# Antibody Fv substitutions against an Aeromonas peptidase S74 domain-containing protein

Target sequence, possibly a single domain of the protein: MKTLPKDIKMANFFALPLARSMDGAIGDVVDRNGVSVFYVQDSKNFLGKTGAEKVELRNQYAEAAAIAVNAYDDMSARIEQLTAEIAELKAKLAEKQ

Starting Fv: VH: QVQLVQSGAEVKKPGSSVKVSCKASGGSINDFVLSWVRQAPGQGLEWMGWIDPVRGTTNYAQKFQGRVIITADESSNTAYMELNSLKSEDTAVYYCAKLKLIVDNNRYATYTRVFDIWGQGTMVTVSS VL: DIVLTQTPLSLPVSLGDQASISCRSSQSLLHSNGNNYLHWYLQKPGQSPKLLIYKASNRFSGVPDRFSGSGSGTDFTLKISRVEAEDLGVYFCSQDIPGGSITFGAGTKLELK

Structure prediction before any mutation:
Amino acid sequence: MKTLPKDIKMANFFALPLARSMDGAIGDVVDRNGVSVFYVQDSKNFLGKTGAEKVELRNQYAEAAAIAVNAYDDMSARIEQLTAEIAELKAKLAEKQ
Amino acid sequence: QVQLVQSGAEVKKPGSSVKVSCKASGGSINDFVLSWVRQAPGQGLEWMGWIDPVRGTTNYAQKFQGRVIITADESSNTAYMELNSLKSEDTAVYYCAKLKLIVDNNRYATYTRVFDIWGQGTMVTVSS
Amino acid sequence: DIVLTQTPLSLPVSLGDQASISCRSSQSLLHSNGNNYLHWYLQKPGQSPKLLIYKASNRFSGVPDRFSGSGSGTDFTLKISRVEAEDLGVYFCSQDIPGGSITFGAGTKLELK
Repeated sequence: MKTLPKDIKMANFFALPLARSMDGAIGDVVDRNGVSVFYVQDSKNFLGKTGAEKVELRNQYAEAAAIAVNAYDDMSARIEQLTAEIAELKAKLAEKQ
Repeated sequence: QVQLVQSGAEVKKPGSSVKVSCKASGGSINDFVLSWVRQAPGQGLEWMGWIDPVRGTTNYAQKFQGRVIITADESSNTAYMELNSLKSEDTAVYYCAKLKLIVDNNRYATYTRVFDIWGQGTMVTVSS
Repeated sequence: DIVLTQTPLSLPVSLGDQASISCRSSQSLLHSNGNNYLHWYLQKPGQSPKLLIYKASNRFSGVPDRFSGSGSGTDFTLKISRVEAEDLGVYFCSQDIPGGSITFGAGTKLELK
């Protein structure tokens, strides 16, 4: 049995922030140093789309992925913070009994 | 932090070629897009091109297309710029520079491309 | 390619003066996303260029607040409110409009009278 690391941080895997490439590379995601890190490929999930529709979708997916990766560490830290606050408040409520 | 150290000054004759090296330390040459920019004496800066080491692709300024070759060698952690068919107007200081993206708006994932780390420059003199 | 024209080419000043440097672009640098893709670098004597201002008006990290950038479209200005000795050197504007090559202005030399 193998457990995942408790502390997954996007900053350990990527040179953040990521961005959708603006230099004509369709569906490409680049890091803060301009290097391509992954891309949204053309696939059967786009079957029936025009060439223009595929370009737009691949770029939209790339942008969405970059936004999600960029937000992950901050959101994860905020969730941990709020979880600890909830536990503290629960302990204080238990004391009043 | 990445540092870029370039090869020494060179004196070349017209019609020959020069190959300038740019060695990275504090990081891998494969971790960033690397650009070459030159500056003729008393003149402004001129972008020559860059290399995306992950895709292995290059993008050259139109003025240098056909004369410039930019490469990167992971094993030596070094990038190279080769300029062929040298002319006296190619006399300049040649800089390697690391690309940085500045993302100012998370909602749009938009960015600007700037050069945040520069090598010390390599003087190349082309004379008869 | 997009041509950047800087004026003046040489700007003599006394320490403590306000300085103003202009950059004019042959094409608009205002992208449909609302950003102006115009940047300013300073190259001090014997040094590599260093970024001062990105996207017309944003100071890069560590840049003193006496530097300010303004402008939009084709006309841009860099101002230094009180010139100090470490501000002397050559100032370059640069553009990186998406999808195009990167170009630089010819430079403005800020020097003592």

Numbering is sequential along each chain. Binder residues carry a VH or VL label, and unlabelled residues belong to the target. All structures and binding effects here are computed predictions, not measurements.

The starting site consists mostly of loops and short strands. CDR-H1 and CDR-H2 meet the Asn33–Ser36 loop and Asp28, while CDR-H3 reaches across Arg32, Val30 and the Pro17–Met22 loop to Glu63. CDR-L3 touches Met22. Each variant is made from the incumbent, the best design so far, and compared with it.

## VH V33Y/Y111F

With V33Y/Y111F, the binder is predicted to underperform the incumbent. VH Val33 shares a backbone hydrogen bond with Asn33 and sits against Gly34 and Val35, where tyrosine may be too bulky. VH Tyr111 hydrogen-bonds to the Met22 backbone, and phenylalanine lacks its hydroxyl. The variant has no reliable modelled pose, so either substitution could be responsible.

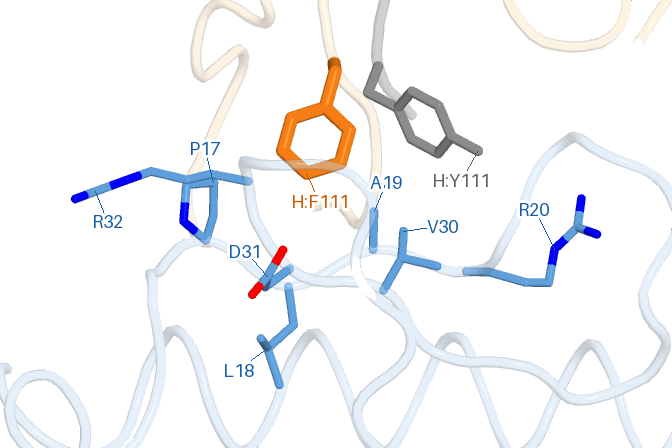
VH Y111F near Ala19, Val30 and Arg32, with the old side chain gray, the new one orange and target residues blue. Here and below, any dashes link polar atoms that lie close in one sampled model; the text counts only contacts that most of the models share.

## VH K100N/R113Y

K100N/R113Y pushes predicted binding downward. In CDR-H3, VH Lys100 only grazes Arg32, and VH Arg113 only grazes Asp23. Losing a positive charge near that aspartate may matter, but these faint contacts explain little, and the variant cannot be placed with confidence.

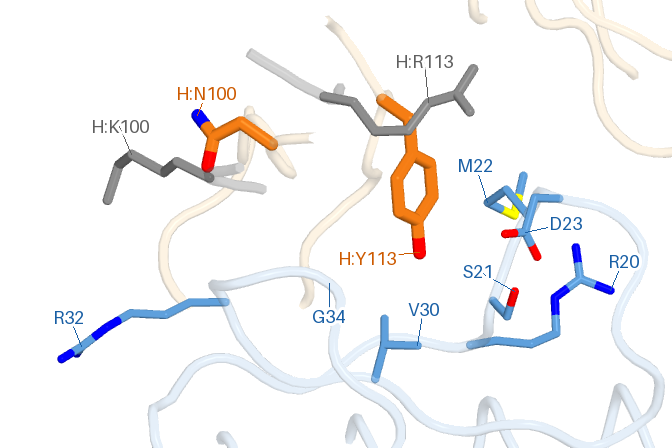
VH K100N/R113Y with Met22, Asp23 and Arg32.

## VH R55K/L99E

For the R55K/L99E variant, the predicted affinity declines. VH Arg55 in CDR-H2 forms a salt bridge with Asp28 and rests on Ser36; lysine keeps the charge but has less reach and fewer hydrogen-bond donors. Glutamate puts a charge where VH Leu99 brushes Arg32–Gly34. No dependable pose emerges to separate the effects.

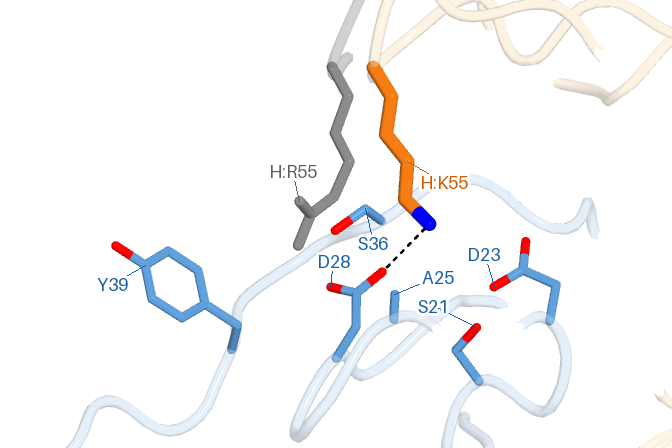
VH R55K with Asp28, Ser36 and Tyr39.

## VH D52N/L101M

The computed binding call for D52N/L101M is a loss. VH Asp52 lies lightly against Gly34–Ser36, and asparagine removes its charge. VH Leu101 nestles among Val30, Arg32 and Gly34, sharing a backbone hydrogen bond with Arg32. Flexible methionine may fill that space less well than branched leucine, though the variant's placement is too uncertain to tell.

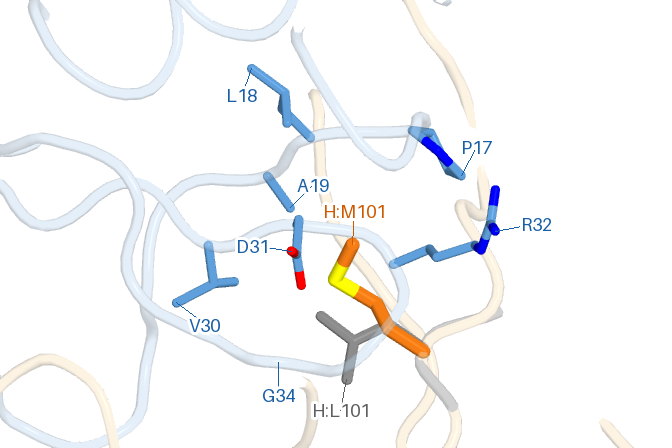
VH L101M with Val30, Arg32 and Gly34.

## VH V103I/N106K

Put simply, V103I/N106K is expected to make the binder hold the target more tightly. VH Val103 touches only Pro17, whereas isoleucine, one carbon larger, also reaches Leu18 and Ala19. Covering more of this nonpolar loop is a plausible source of the gain. VH position 106 makes no lasting contact as either residue here, though its contribution cannot be excluded. The variant becomes the incumbent.

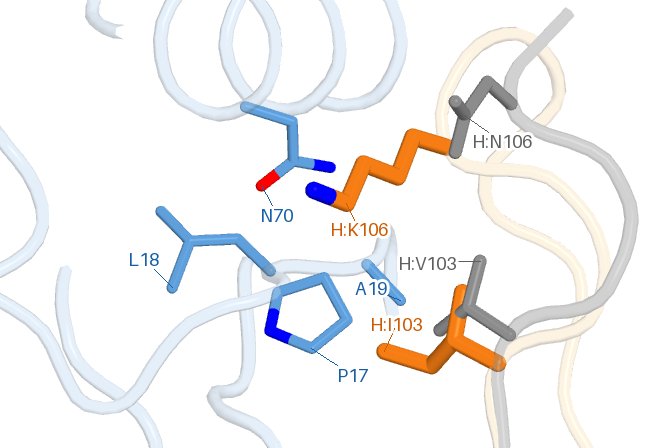
VH V103I/N106K with Pro17, Leu18, Ala19 and Asn70.

## VH N30S/L101F

Built from the new incumbent, N30S/L101F is predicted to be by far the weaker binder. VH Asn30 in CDR-H1 hardly meets Val35, so suspicion falls on VH Leu101, whose place beside Val30 and Gly34 may not accommodate a rigid ring. With both changed and no trustworthy pose, that remains an inference.

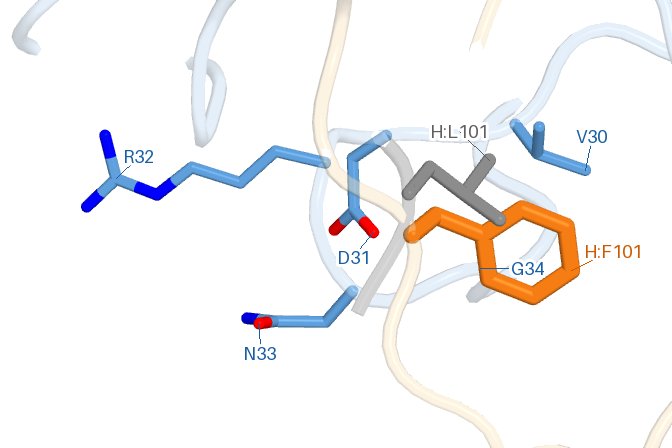
VH L101F with Val30, Arg32 and Gly34.

## VH L99W/K100E

L99W/K100E underperforms the incumbent in the prediction, which leaves both out of the design. VH Leu99 skims Asn33 and Gly34, and VH Lys100 skims Arg32. Glutamate might seem a good partner for that arginine, but no convincing pose forms. Tryptophan's bulk or the charge reversal could disturb the base of CDR-H3.

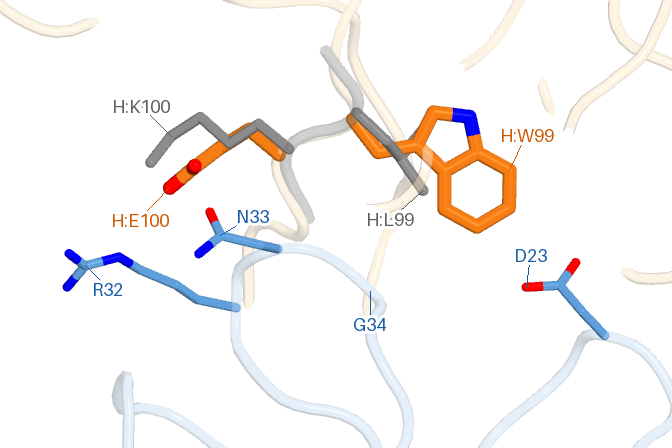
VH L99W/K100E with Arg32, Asn33 and Gly34.

## VH L101R/A109I

L101R/A109I pushes modelled binding sharply downward. Arginine replaces the nonpolar packing of VH Leu101 with a positive charge beside Arg32, while isoleucine adds bulk where VH Ala109 meets Glu63. The pose is unresolved. Methionine, phenylalanine and arginine at VH position 101 all accompany losses, suggesting a preference for leucine, although each comes with another substitution.

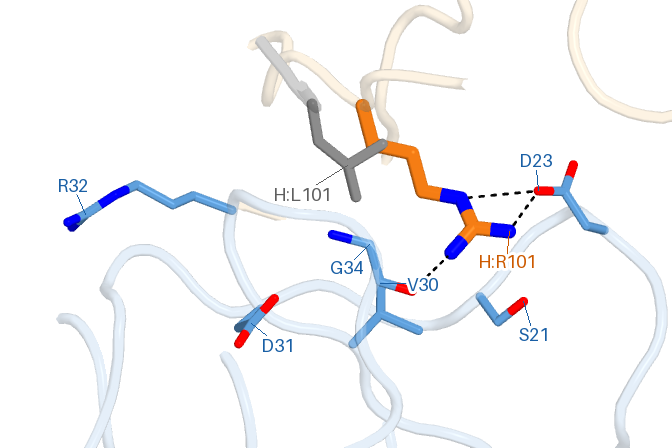
VH L101R with Val30, Asp31 and Arg32.

## VH K98E

For the K98E variant, the predicted affinity falls steeply. VH Lys98, at the base of CDR-H3, hydrogen-bonds to Asn33, and the variant has no credible pose. This substitution stands alone, so the loss belongs to it. Glutamate cannot donate lysine's hydrogen bond, and the reversed charge may also unsettle the CDR.

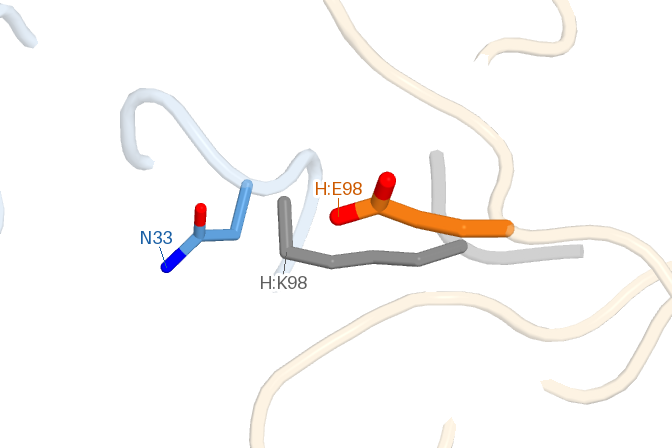
VH K98E with Asn33.

## VH A109P/R113K

The computed call for A109P/R113K is a large gain. VH Ala109 lies against Glu63, whereas proline packs between Ala19 and the helical Ile67. Its ring suits those nonpolar neighbours and may stiffen CDR-H3. VH Arg113 has a salt bridge to Asp23 in the incumbent, and lysine preserves it, while VH Ile103 loses contact with Ala19. Proline is the likelier contributor, but the two are tested together and both are carried forward.

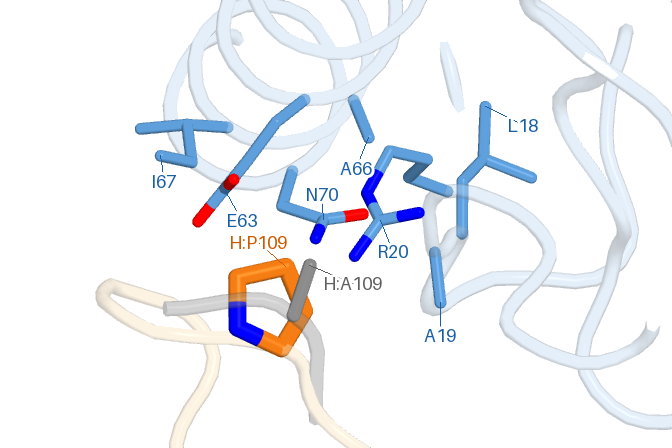
VH A109P with Ala19, Glu63 and Ile67.

## VH R107Y

R107Y is expected to make the binder grip the target more tightly. VH Arg107 just brushes Ile67, while tyrosine lies on Ala71 and hydrogen-bonds to Asp74. A flat ring with a polar tip seems well matched to a helix face that offers a small nonpolar residue beside a carboxylate. VH Asp52 also gains packing against Val35. The improvement belongs to this single substitution, which joins the incumbent.

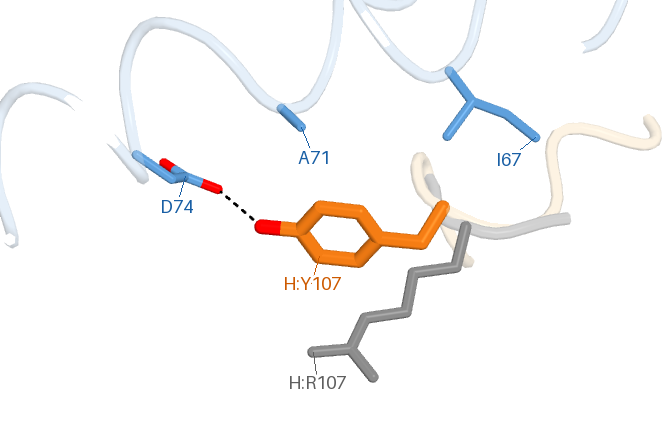
VH R107Y with Ile67, Ala71 and Asp74.

## VL G99E

The G99E variant is predicted to be neither appreciably stronger nor weaker than the incumbent. The backbone hydrogen bond from VL Gly99 in CDR-L3 to Asp23 survives. Glutamate adds packing on Asp23 and Gly24, and VH Thr110 gains contact with Met22. Placing one carboxylate beside another may offset these additions. The incumbent keeps its glycine.

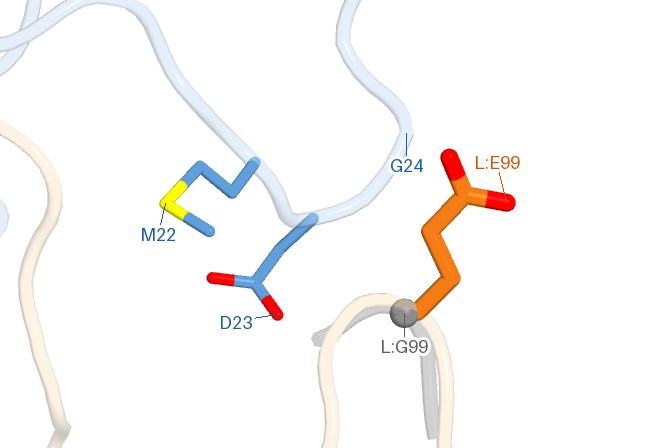
VL G99E with Met22, Asp23 and Gly24.

## VH I103R/Y111V

With I103R/Y111V, the binder is predicted to fall far short of the incumbent. Arginine introduces charge where VH Ile103 rests on Pro17. VH Tyr111 covers Ala19, Ser21 and Met22, and hydrogen-bonds to the Met22 backbone and to both the backbone and side chain of Asp23. Valine has neither its reach nor its hydroxyl. Both changes could be costly, and no well-defined pose remains.

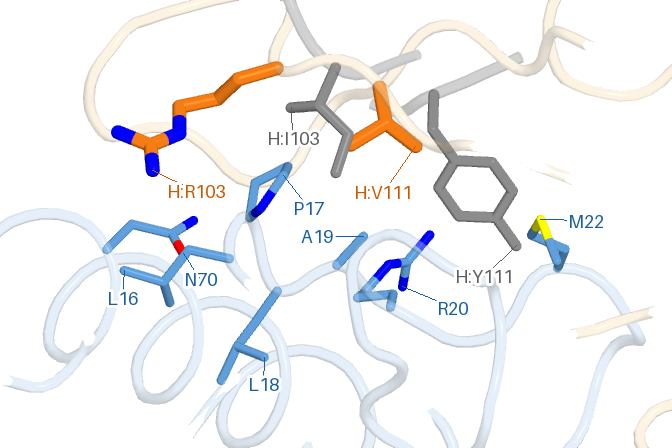
VH I103R/Y111V with Pro17, Ala19 and Met22.

## VH V33T/Y111W

V33T/Y111W drives predicted binding far downward. Threonine is about the size of VH Val33 but more polar, and it loses the Asn33 backbone bond and the packing on Gly34 and Val35. VH Trp111 keeps contact with Met22 and a hydrogen bond to Asp23, and packs on Asp23 and Val30. However, it gives up Ala19, Ser21 and tyrosine's bonds to the target backbone.

Elsewhere, VH Asp52 loses Val35 and Ser36, and VH Leu101 loses Val30, while VH Tyr107 and VH Tyr108 gain contacts with Asn70 and Ile67, respectively. Extra helix contact apparently cannot compensate for a loosened hold on the loops, whichever substitution causes it.

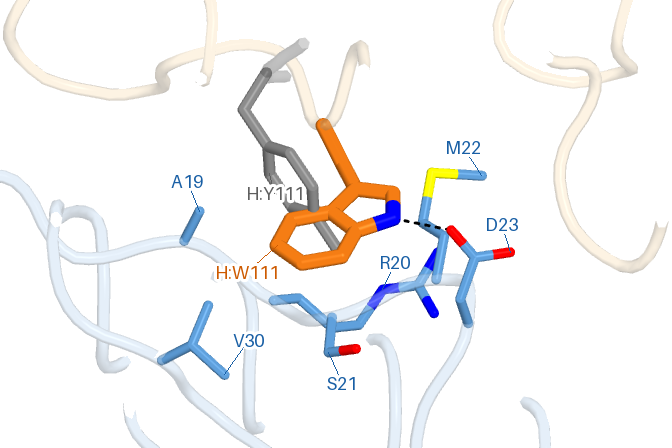
VH Y111W with Ala19, Met22, Asp23 and Val30.

## VH K106N/P109A

For K106N/P109A, which restores two starting residues, the predicted affinity drops sharply. In the incumbent, VH Lys106 now packs on Pro17 and Asn70, hydrogen-bonds to Asn70 through its backbone and forms a salt bridge with Asp74. Asparagine makes no persistent contact. Alanine only grazes Ala19, Ile67 and their neighbours, leaving the packing of VH Pro109 unreplaced, and VH Tyr107 loses its bond to Asp74. These CDR-H3 residues seem to support one another, though the paired reversion cannot apportion the loss.

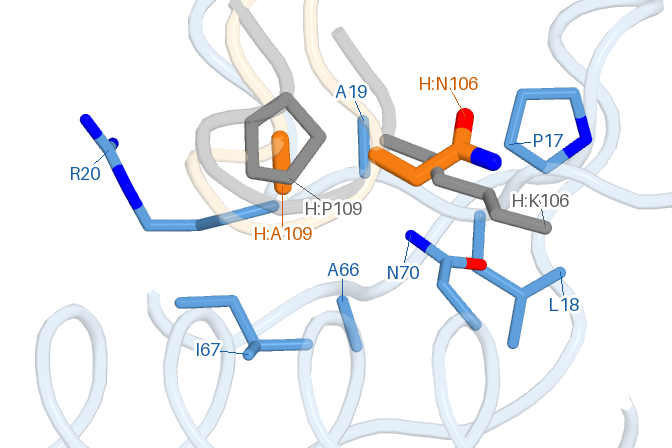
VH K106N/P109A with Pro17, Ala19, Ile67 and Asn70.

## The resulting design

The best design overall carries VH V103I/N106K/R107Y/A109P/R113K. It is predicted to bind far better than the start, with moderate confidence in the modelled interface.

Final Fv: VH: QVQLVQSGAEVKKPGSSVKVSCKASGGSINDFVLSWVRQAPGQGLEWMGWIDPVRGTTNYAQKFQGRVIITADESSNTAYMELNSLKSEDTAVYYCAKLKLIIDNKYYPTYTKVFDIWGQGTMVTVSS VL: DIVLTQTPLSLPVSLGDQASISCRSSQSLLHSNGNNYLHWYLQKPGQSPKLLIYKASNRFSGVPDRFSGSGSGTDFTLKISRVEAEDLGVYFCSQDIPGGSITFGAGTKLELK

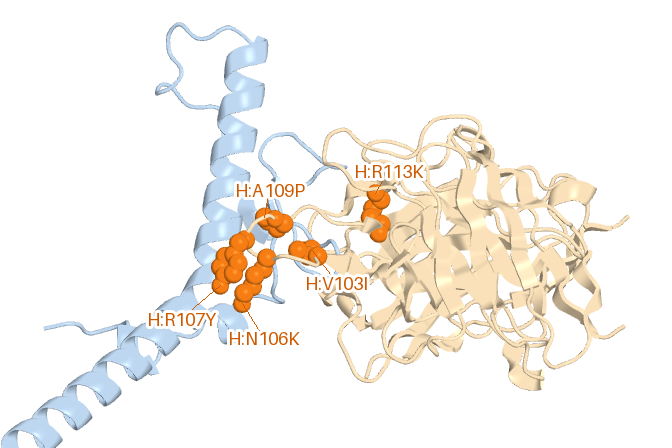
The final complex, with the target pale blue, the binder pale orange and side chains that differ from the start as orange spheres.

## What this target wants from a binder

The predictions favor a firm hold on the Arg32–Ser36 loop. VH Lys98 donates a hydrogen bond to Asn33, while VH Val33 and VH Leu101 combine backbone bonds with compact aliphatic packing. In CDR-H2, VH Asp52 bonds to the Ser36 backbone and VH Arg55 pairs with Asp28.

Around Pro17–Asp23, they favor nonpolar VH Ile103 on Pro17, VH Tyr111 for both packing and hydrogen bonding, and a positive charge at VH position 113 facing Asp23. The predicted gains accompany a CDR-H3 that also engages the helix, with VH Pro109 bridging Ala19 and Ile67, VH Tyr107 on Ala71, and both that tyrosine and VH Lys106 meeting Asp74.

The predictions argue against an acid at VH position 98, large or polar replacements for VH Val33, and replacing VH Leu101 or VH Tyr111, even with similar residues. Glutamate at VL position 99 offers no clear benefit. Among the favored and disfavored changes, only VH R107Y and VH K98E are tested alone, so the other preferences are less certain.